# Side-chain changes in a minibinder against a Thermococcus 4VR protein

The target was the 4-vinyl reductase 4VR domain-containing protein of Thermococcus paralvinellae.

Target sequence: MLEYSPSLRTLILRGAGYNLARRLIETGEIKDIDDLPKVFLNQKIGLLDIIDESFNRMKVNIYECMSCYKAPLIGRTLCDFEAGLIQGVMEKLIGKNITRELYCWGLGNSFCGFEVIFE

Starting binder: QESIEELVEKAIEKSSGEVKKLLKSLLREIEEESSDWFRRRNYISLVMIVAFFFPDEALKILQ

Modelled complex:
């Protein structure tokens, strides 16, 4: 159970997602927020929907998420790569933020839900 | 034209410390895992970590 700490795998996967975000911004594949759902669809990561809830917070849902779709109930979130990717894109397009996964197939939901909180 | 196996080998060569350990562990877990869901999940995790080193090549594999 502790051989490969979830926190280590989490950090490495978030870092990979963040690095891909930086690359997508650099190449111009993402120029504004409306490009994010398109990239997720084209790369088969999932069906991304952006929900704006308040002045410094938004929610991002991913349906049929590559990392967690049909996961068994294991009691934890699974979409660290996607969290890093979302955080990196939002950082470059809007500003510093903390993106974290709140809902996941691994927790018993039927979608992946993320909270983006801007500083 | 590189296969995922070749990219993973290159990623292992370029990585160090805990990333290298994780890549090697994922390869072993894929070989030993009996659950189709967990085996696929580990494979996807490999591709995602390869994207850190070779993002353009990893994007091609995901499509």
């Amino acid at each position: 159970m502790l051989e490969y700490s979830p926190s280590l795998r989490t950090l490495i996967l978030r870092g990979a997602g963040y690095n891909l975000a930086r690359r997508l911004i650099e190449t111009g594949e993402i120029k504004d927020i409306d490009d994010l759902p398109k990239v997720f669809l084209n790369q088969k990561i999932g069906l991304l929907d952006i929900i704006d809830e308040s002045f410094n917070r938004m929610k991002v849902n991913i349906y049929e998420c590559m990392s967690c779709y049909k996961a068994p109930l294991i009691g934890r979130t699974l979409c660290d790569f996607e969290a890093g990717l979302i955080q990196g894109v939002m950082e470059k397009l809007i500003g510093k933020n903390i993106t974290r996964e709140l809902y996941c197939w691994g927790l018993g939901n039927s979608f992946c839900g993320f909270e983006v909180i801007f500083e | 034209q590189e296969s995922i196996e070749e990219l993973v080998e290159k990623a292992i060569e370029k990585s160090s410390g805990e990333v290298k350990k994780l890549l090697k562990s994922l390869l072993r877990e894929i070989e030993e895992e009996s659950s189709d869901w967990f085996r696929r999940r580990n494979y996807i995790s490999l591709v995602m970590i390869v994207a850190f080193f070779f993002p353009d090549e990893a994007l091609k594999i995901l499509q």

Binding was never measured, and all structures and outcomes are computational predictions.

## Step 1. V19P/R28Y/Q63H

In silico, V19P/R28Y/Q63H lowered affinity relative to the template (the best design so far, here the starting binder). In binder helix 2, Pro19 lost valine's contact with target Ile12, while position 28 made no lasting contact either way. Terminal His63 hydrogen-bonded to target Gln43 but lost a backbone bond to Lys44. Proline may have strained the helix, although its effect was not isolated.

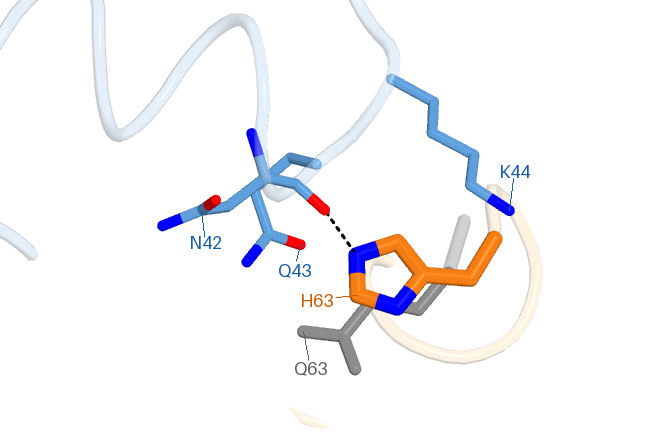
Q63H beside target Asn42, Gln43 and Lys44, with the old side chain gray, the new one orange and target residues blue. In every panel, a dashed line is a polar contact in that particular model; a bond that most other predictions lack is treated as absent in the text.

## Step 2. P55A/L59E

The predicted effect of P55A/L59E on binding was a reduction. In binder helix 4, Ala55 only grazed target Arg23, against which proline had rested. Glu59 lost leucine's packing on target Leu20 and Gln43, plausibly because a carboxylate suits that partly nonpolar surface poorly.

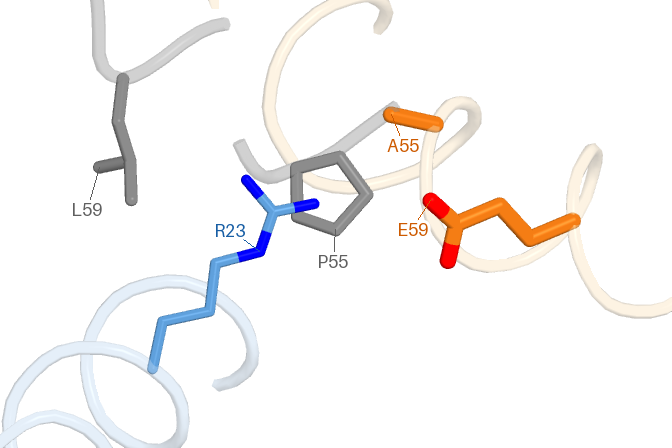
P55A/L59E near target Arg23, with the old binder superposed on the new pose.

## Step 3. L22Y/E29Q/R40F

For this binder, L22Y/E29Q/R40F hindered predicted binding. Binder Tyr22 kept leucine's contacts with target Arg9 and Ile12 and also reached Tyr4. Binder Gln29 traded a salt bridge with target Arg9 for a bond to the Met1 backbone, and Phe40 in helix 3 lost arginine's hydrogen bond to the target Met66 backbone. The extra aromatic contact came with no net benefit.

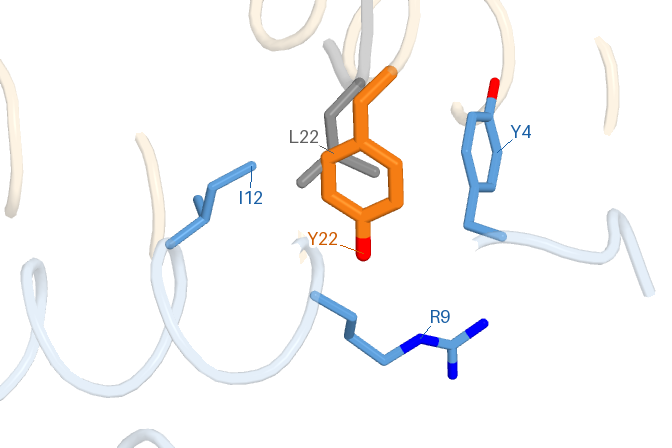
L22Y with target Tyr4, Arg9 and Ile12.

## Step 4. W37F/F38I

In silico, W37F/F38I sharply lowered affinity. In binder helix 3, Trp37 had lain against target loop residues Cys68, Lys70, Ala71, Pro72 and Leu78 and hydrogen-bonded to the Tyr69 backbone, while Phe38 had covered Pro72. Both replacements were smaller, and phenylalanine lacks the indole NH. The variant could not be placed reliably, so its contacts were unknown.

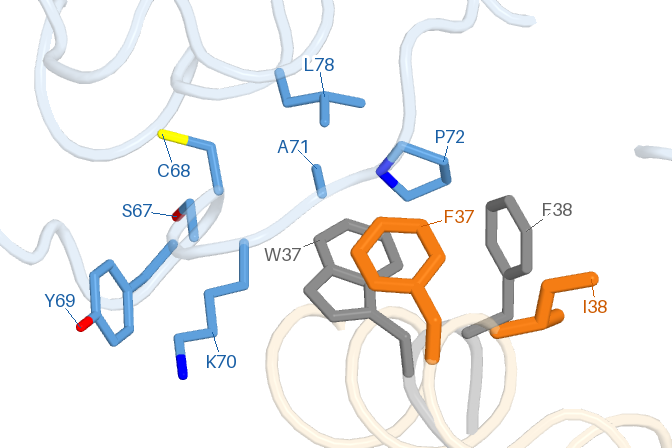
W37F/F38I at target residues Ser67 to Pro72 and Leu78.

## Step 5. M48Q

Judged against the template, the computed effect of M48Q was an improvement. Met48, in binder helix 3, had packed against target Leu13, Met66 and Phe81. Glutamine kept the latter two contacts and hydrogen-bonded to target Ser67, suggesting that this site rewards a polar tip on a chain long enough to pack. Binder Ala51 also gained a backbone bond to target Asn19. This design became the template.

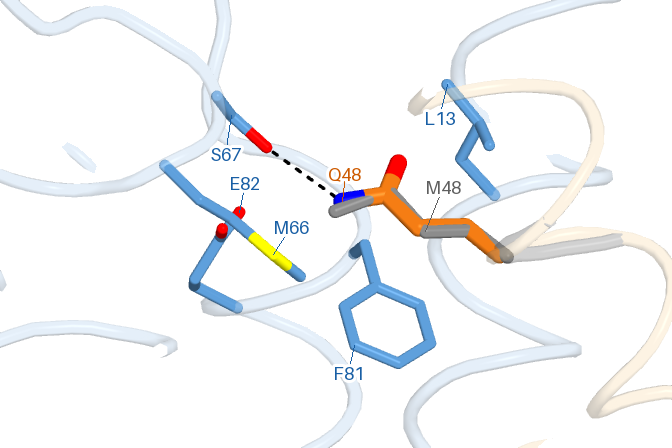
M48Q among target Leu13, Met66, Ser67, Phe81 and Glu82.

## Step 6. R40K/Q48V/L62M

R40K/Q48V/L62M was predicted to hinder binding severely. Binder Val48, short and nonpolar, retained target Phe81 but lost Met66 and the Ser67 hydrogen bond. Binder Lys40 lost the bond to the target Met66 backbone, and Met62 in helix 4 exchanged target Met66 for Ile45. All three positions thus withdrew from Met66, a possible reason for the large decline.

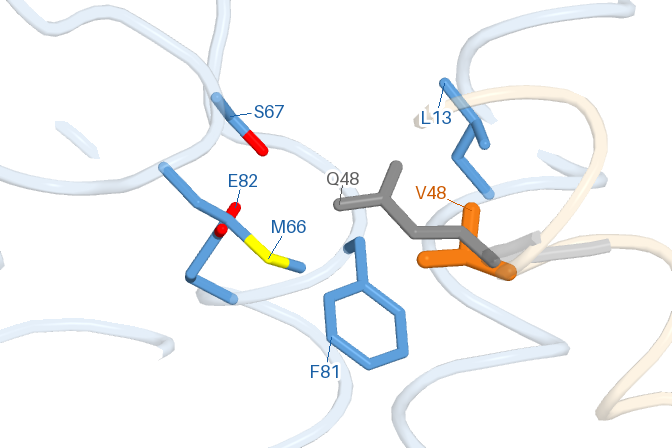
Q48V among target Leu13, Met66, Ser67, Phe81 and Glu82.

## Step 7. W37D

In silico, W37D alone greatly reduced affinity. Aspartate merely brushed target Lys70 and Pro72, giving up the indole's broad packing and its bond to the Tyr69 backbone. Binder Arg41 took up contacts with target Tyr69 and Ala71 but evidently could not compensate. The loop appeared to need a large ring at this position.

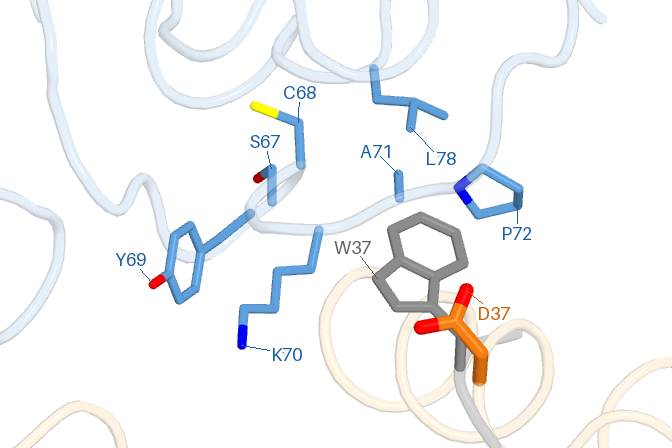
W37D at target residues Ser67 to Pro72 and Leu78.

## Step 8. I49V/L62M

The modelled effect of I49V/L62M was an improvement in binding. Val49, in binder helix 3, kept target Ile12 but released Leu13. Binder Met62 retained target Gln43 and Met66 and added Ile45, perhaps through its longer, more flexible chain. Binder Arg40 lost its bond to the target Met66 backbone, so that bond seemed dispensable. Both changes entered the template, and their success pointed to Q48V as the likeliest liability in step 6.

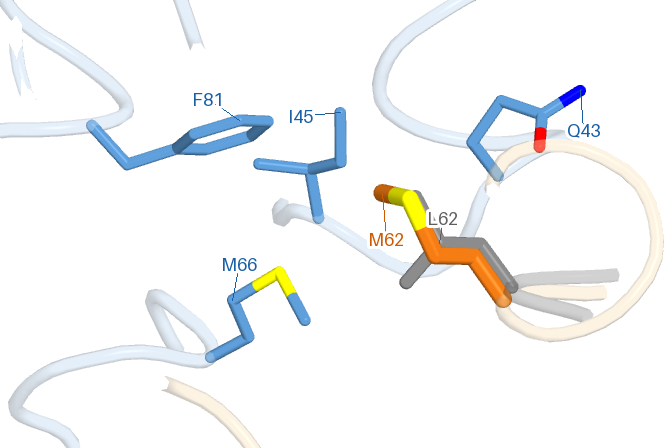
L62M with target Gln43, Ile45, Met66 and Phe81.

## Step 9. E18K/P55A

For this binder, E18K/P55A hindered computed binding. Lys18 in binder helix 2 still touched target Leu8, and binder Ala55 still touched target Arg23. The losses lay elsewhere, including binder Ala51's bond to target Asn19 and binder Leu59's contact with target Leu24. As P55A also featured in step 2, proline might help position helix 4, but it was never replaced alone.

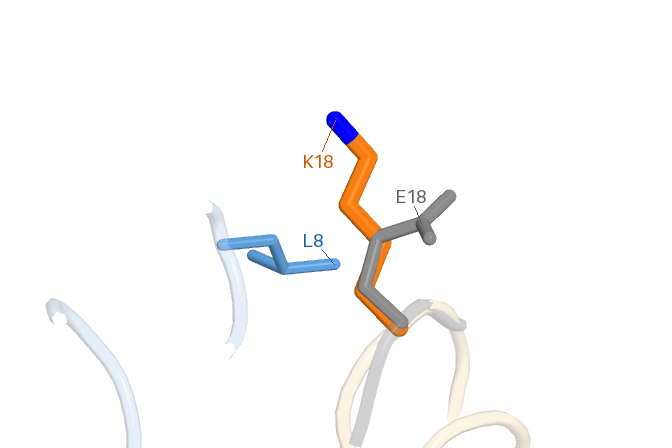
E18K beside target Leu8.

## Step 10. R41Y/D56E

In silico, R41Y/D56E left affinity about the same. In binder helix 3, Tyr41 replaced arginine's hydrogen bonds to the target Ser67 and Leu78 backbones with packing on Arg9 and Leu78. Binder Glu56 preserved the salt bridge to target Arg23. Target Arg9 lost binder Glu29 but bonded to binder Asn42 and Ser45, so gains and losses may have cancelled. The template was retained.

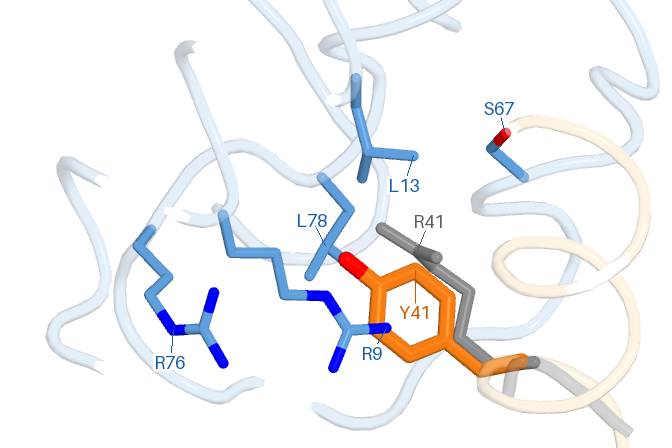
R41Y with target Arg9, Leu13, Ser67, Arg76 and Leu78.

## Step 11. E18P/S45L/F52L

The predicted effect of E18P/S45L/F52L was an improvement over the template. In binder helix 3, Leu45 packed against target Leu13, which serine had hardly reached. Binder Leu52 matched phenylalanine's contacts with target Gly15 and Ala16 and kept the backbone bond to Asn19. Binder Pro18 left target Leu8 and only skimmed Ile12. Covering Leu13 with a hydrophobic chain was a plausible source of the gain, though not tested separately. All three changes were carried forward.

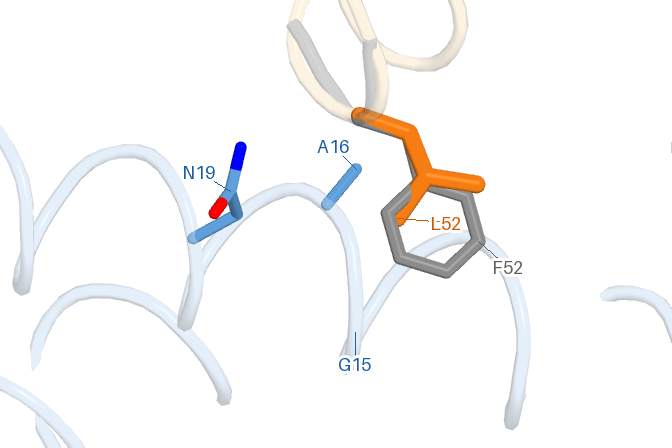
F52L against target Gly15, Ala16 and Asn19.

## Step 12. E29Q

For this binder, E29Q was essentially neutral for predicted binding and was not adopted. Removing the charge in helix 2 broke the salt bridge with target Arg9, and binder Leu22 also lost contact with that residue. The ion pair apparently contributed little, which suggested that L22Y or R40F lay behind the decline in step 3.

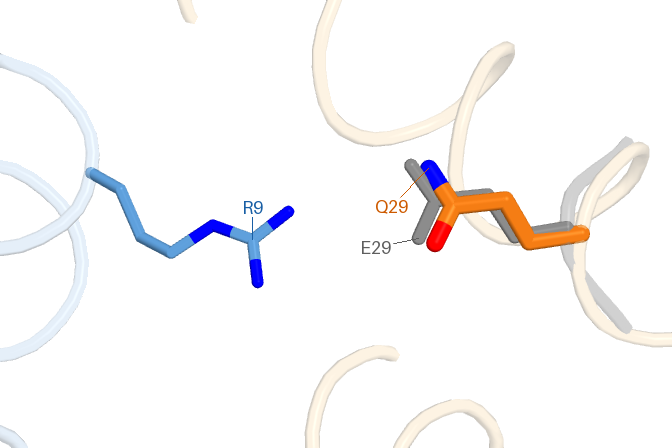
E29Q beside target Arg9.

## Step 13. S25D

In silico, S25D did not appreciably alter affinity. Ser25, in binder helix 2, had only grazed target Arg9, and aspartate formed no persistent contact. A nearby negative charge was not enough to make a salt bridge, and the template stood.

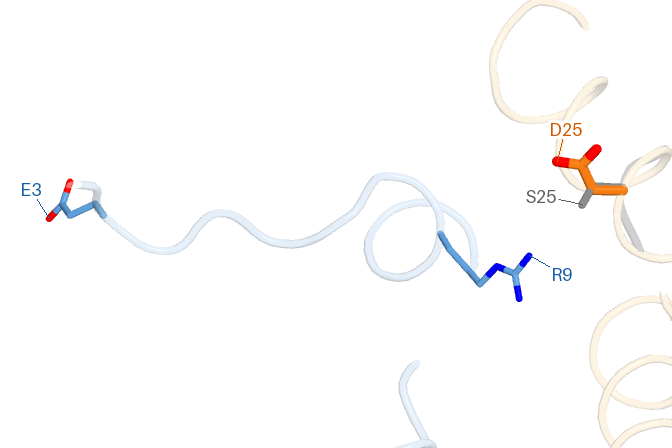
S25D near target Glu3 and Arg9.

## Step 14. W37V/Q48R/D56E

The computed effect of W37V/Q48R/D56E was a large reduction in binding, accompanied by a shifted pose. Binder Val37 reached only target Lys70 and Ala71. Binder Arg48 kept target Phe81 but abandoned Met66 and Ser67 for the Gln43 and Lys44 backbones, while binder Glu56 lost the salt bridge to target Arg23. Since D56E had been tolerated in step 10, positions 37 and 48 were the likelier causes.

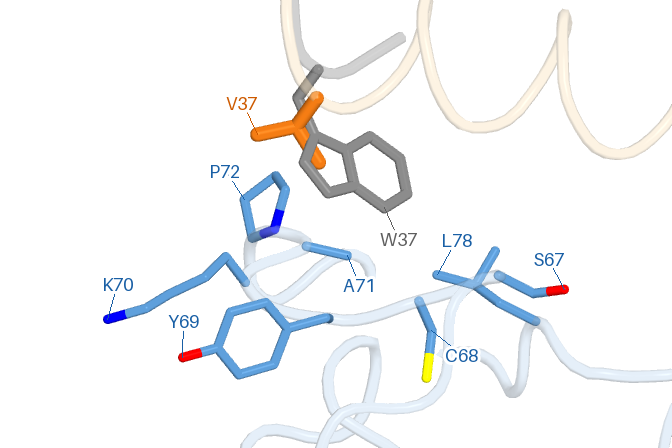
W37V at target residues Ser67 to Pro72 and Leu78.

## Step 15. S15A

For this binder, S15A was about neutral for modelled binding. Position 15 lay in a binder loop, where neither serine nor alanine engaged the target consistently, so the hydroxyl probably mattered little. The template was unchanged.

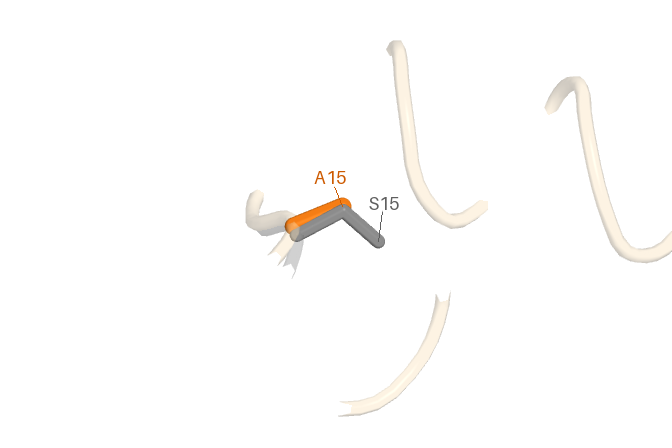
S15A, with no target residue close enough to be drawn.

## Step 16. V19T/L22V

In silico, V19T/L22V lowered affinity markedly. Both helix 2 residues still touched target Ile12, and binder Val22 kept target Arg9 and added Leu8. Elsewhere, binder Gln48 lost target Met66, Val49 lost target Ile12 and Phe38 lost target Ile74. Local contacts did not explain so large a decline, although a polar threonine and a shorter, branched valine might have disturbed the binder's helical packing.

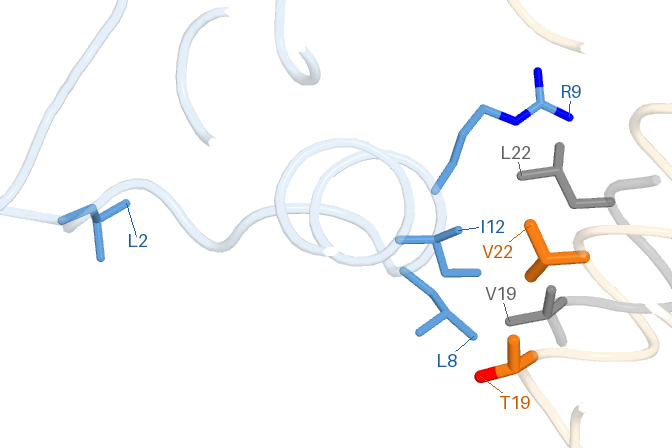
V19T/L22V with target Leu2, Leu8, Arg9 and Ile12.

## The best design and what the target favors

The best design was that of step 11, carrying E18P/S45L/M48Q/I49V/F52L/L62M. It had a confidently modelled interface and was predicted to bind far better than the starting binder.

Final binder: QESIEELVEKAIEKSSGPVKKLLKSLLREIEEESSDWFRRRNYILLVQVVALFFPDEALKIMQ

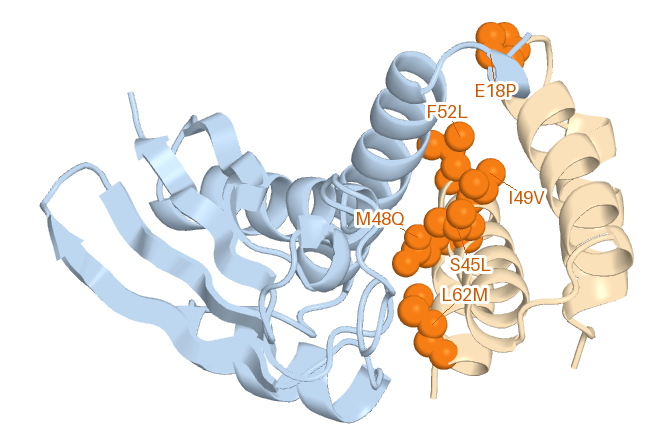
The final complex, with the target pale blue, the binder pale orange and side chains differing from the start as orange spheres.

The predictions favored two features of binder helix 3 most clearly. One was tryptophan at 37, spread across the target's Cys68 to Pro72 loop and bonded to its backbone. The other was glutamine at 48, packing on target Met66 and Phe81 while bonding to Ser67.

Around these, the preferred binder side chains were aliphatic: Val19, Leu22 and Val49 on target Ile12, Leu45 on Leu13, Leu52 on Gly15 and Ala16, Leu59 on Leu20 and Leu24, and Met62 on Met66. Binder Pro55 and Asp56 faced target Arg23. Support for these came from combined changes and was less certain. Binder positions 15, 25, 29 and 41 tolerated the substitutions tried.

The predictions argued most firmly against a smaller residue at binder position 37. From combined changes only, they also disfavored valine or arginine at 48, glutamate at 59, alanine at 55, and replacing Val19 or Leu22.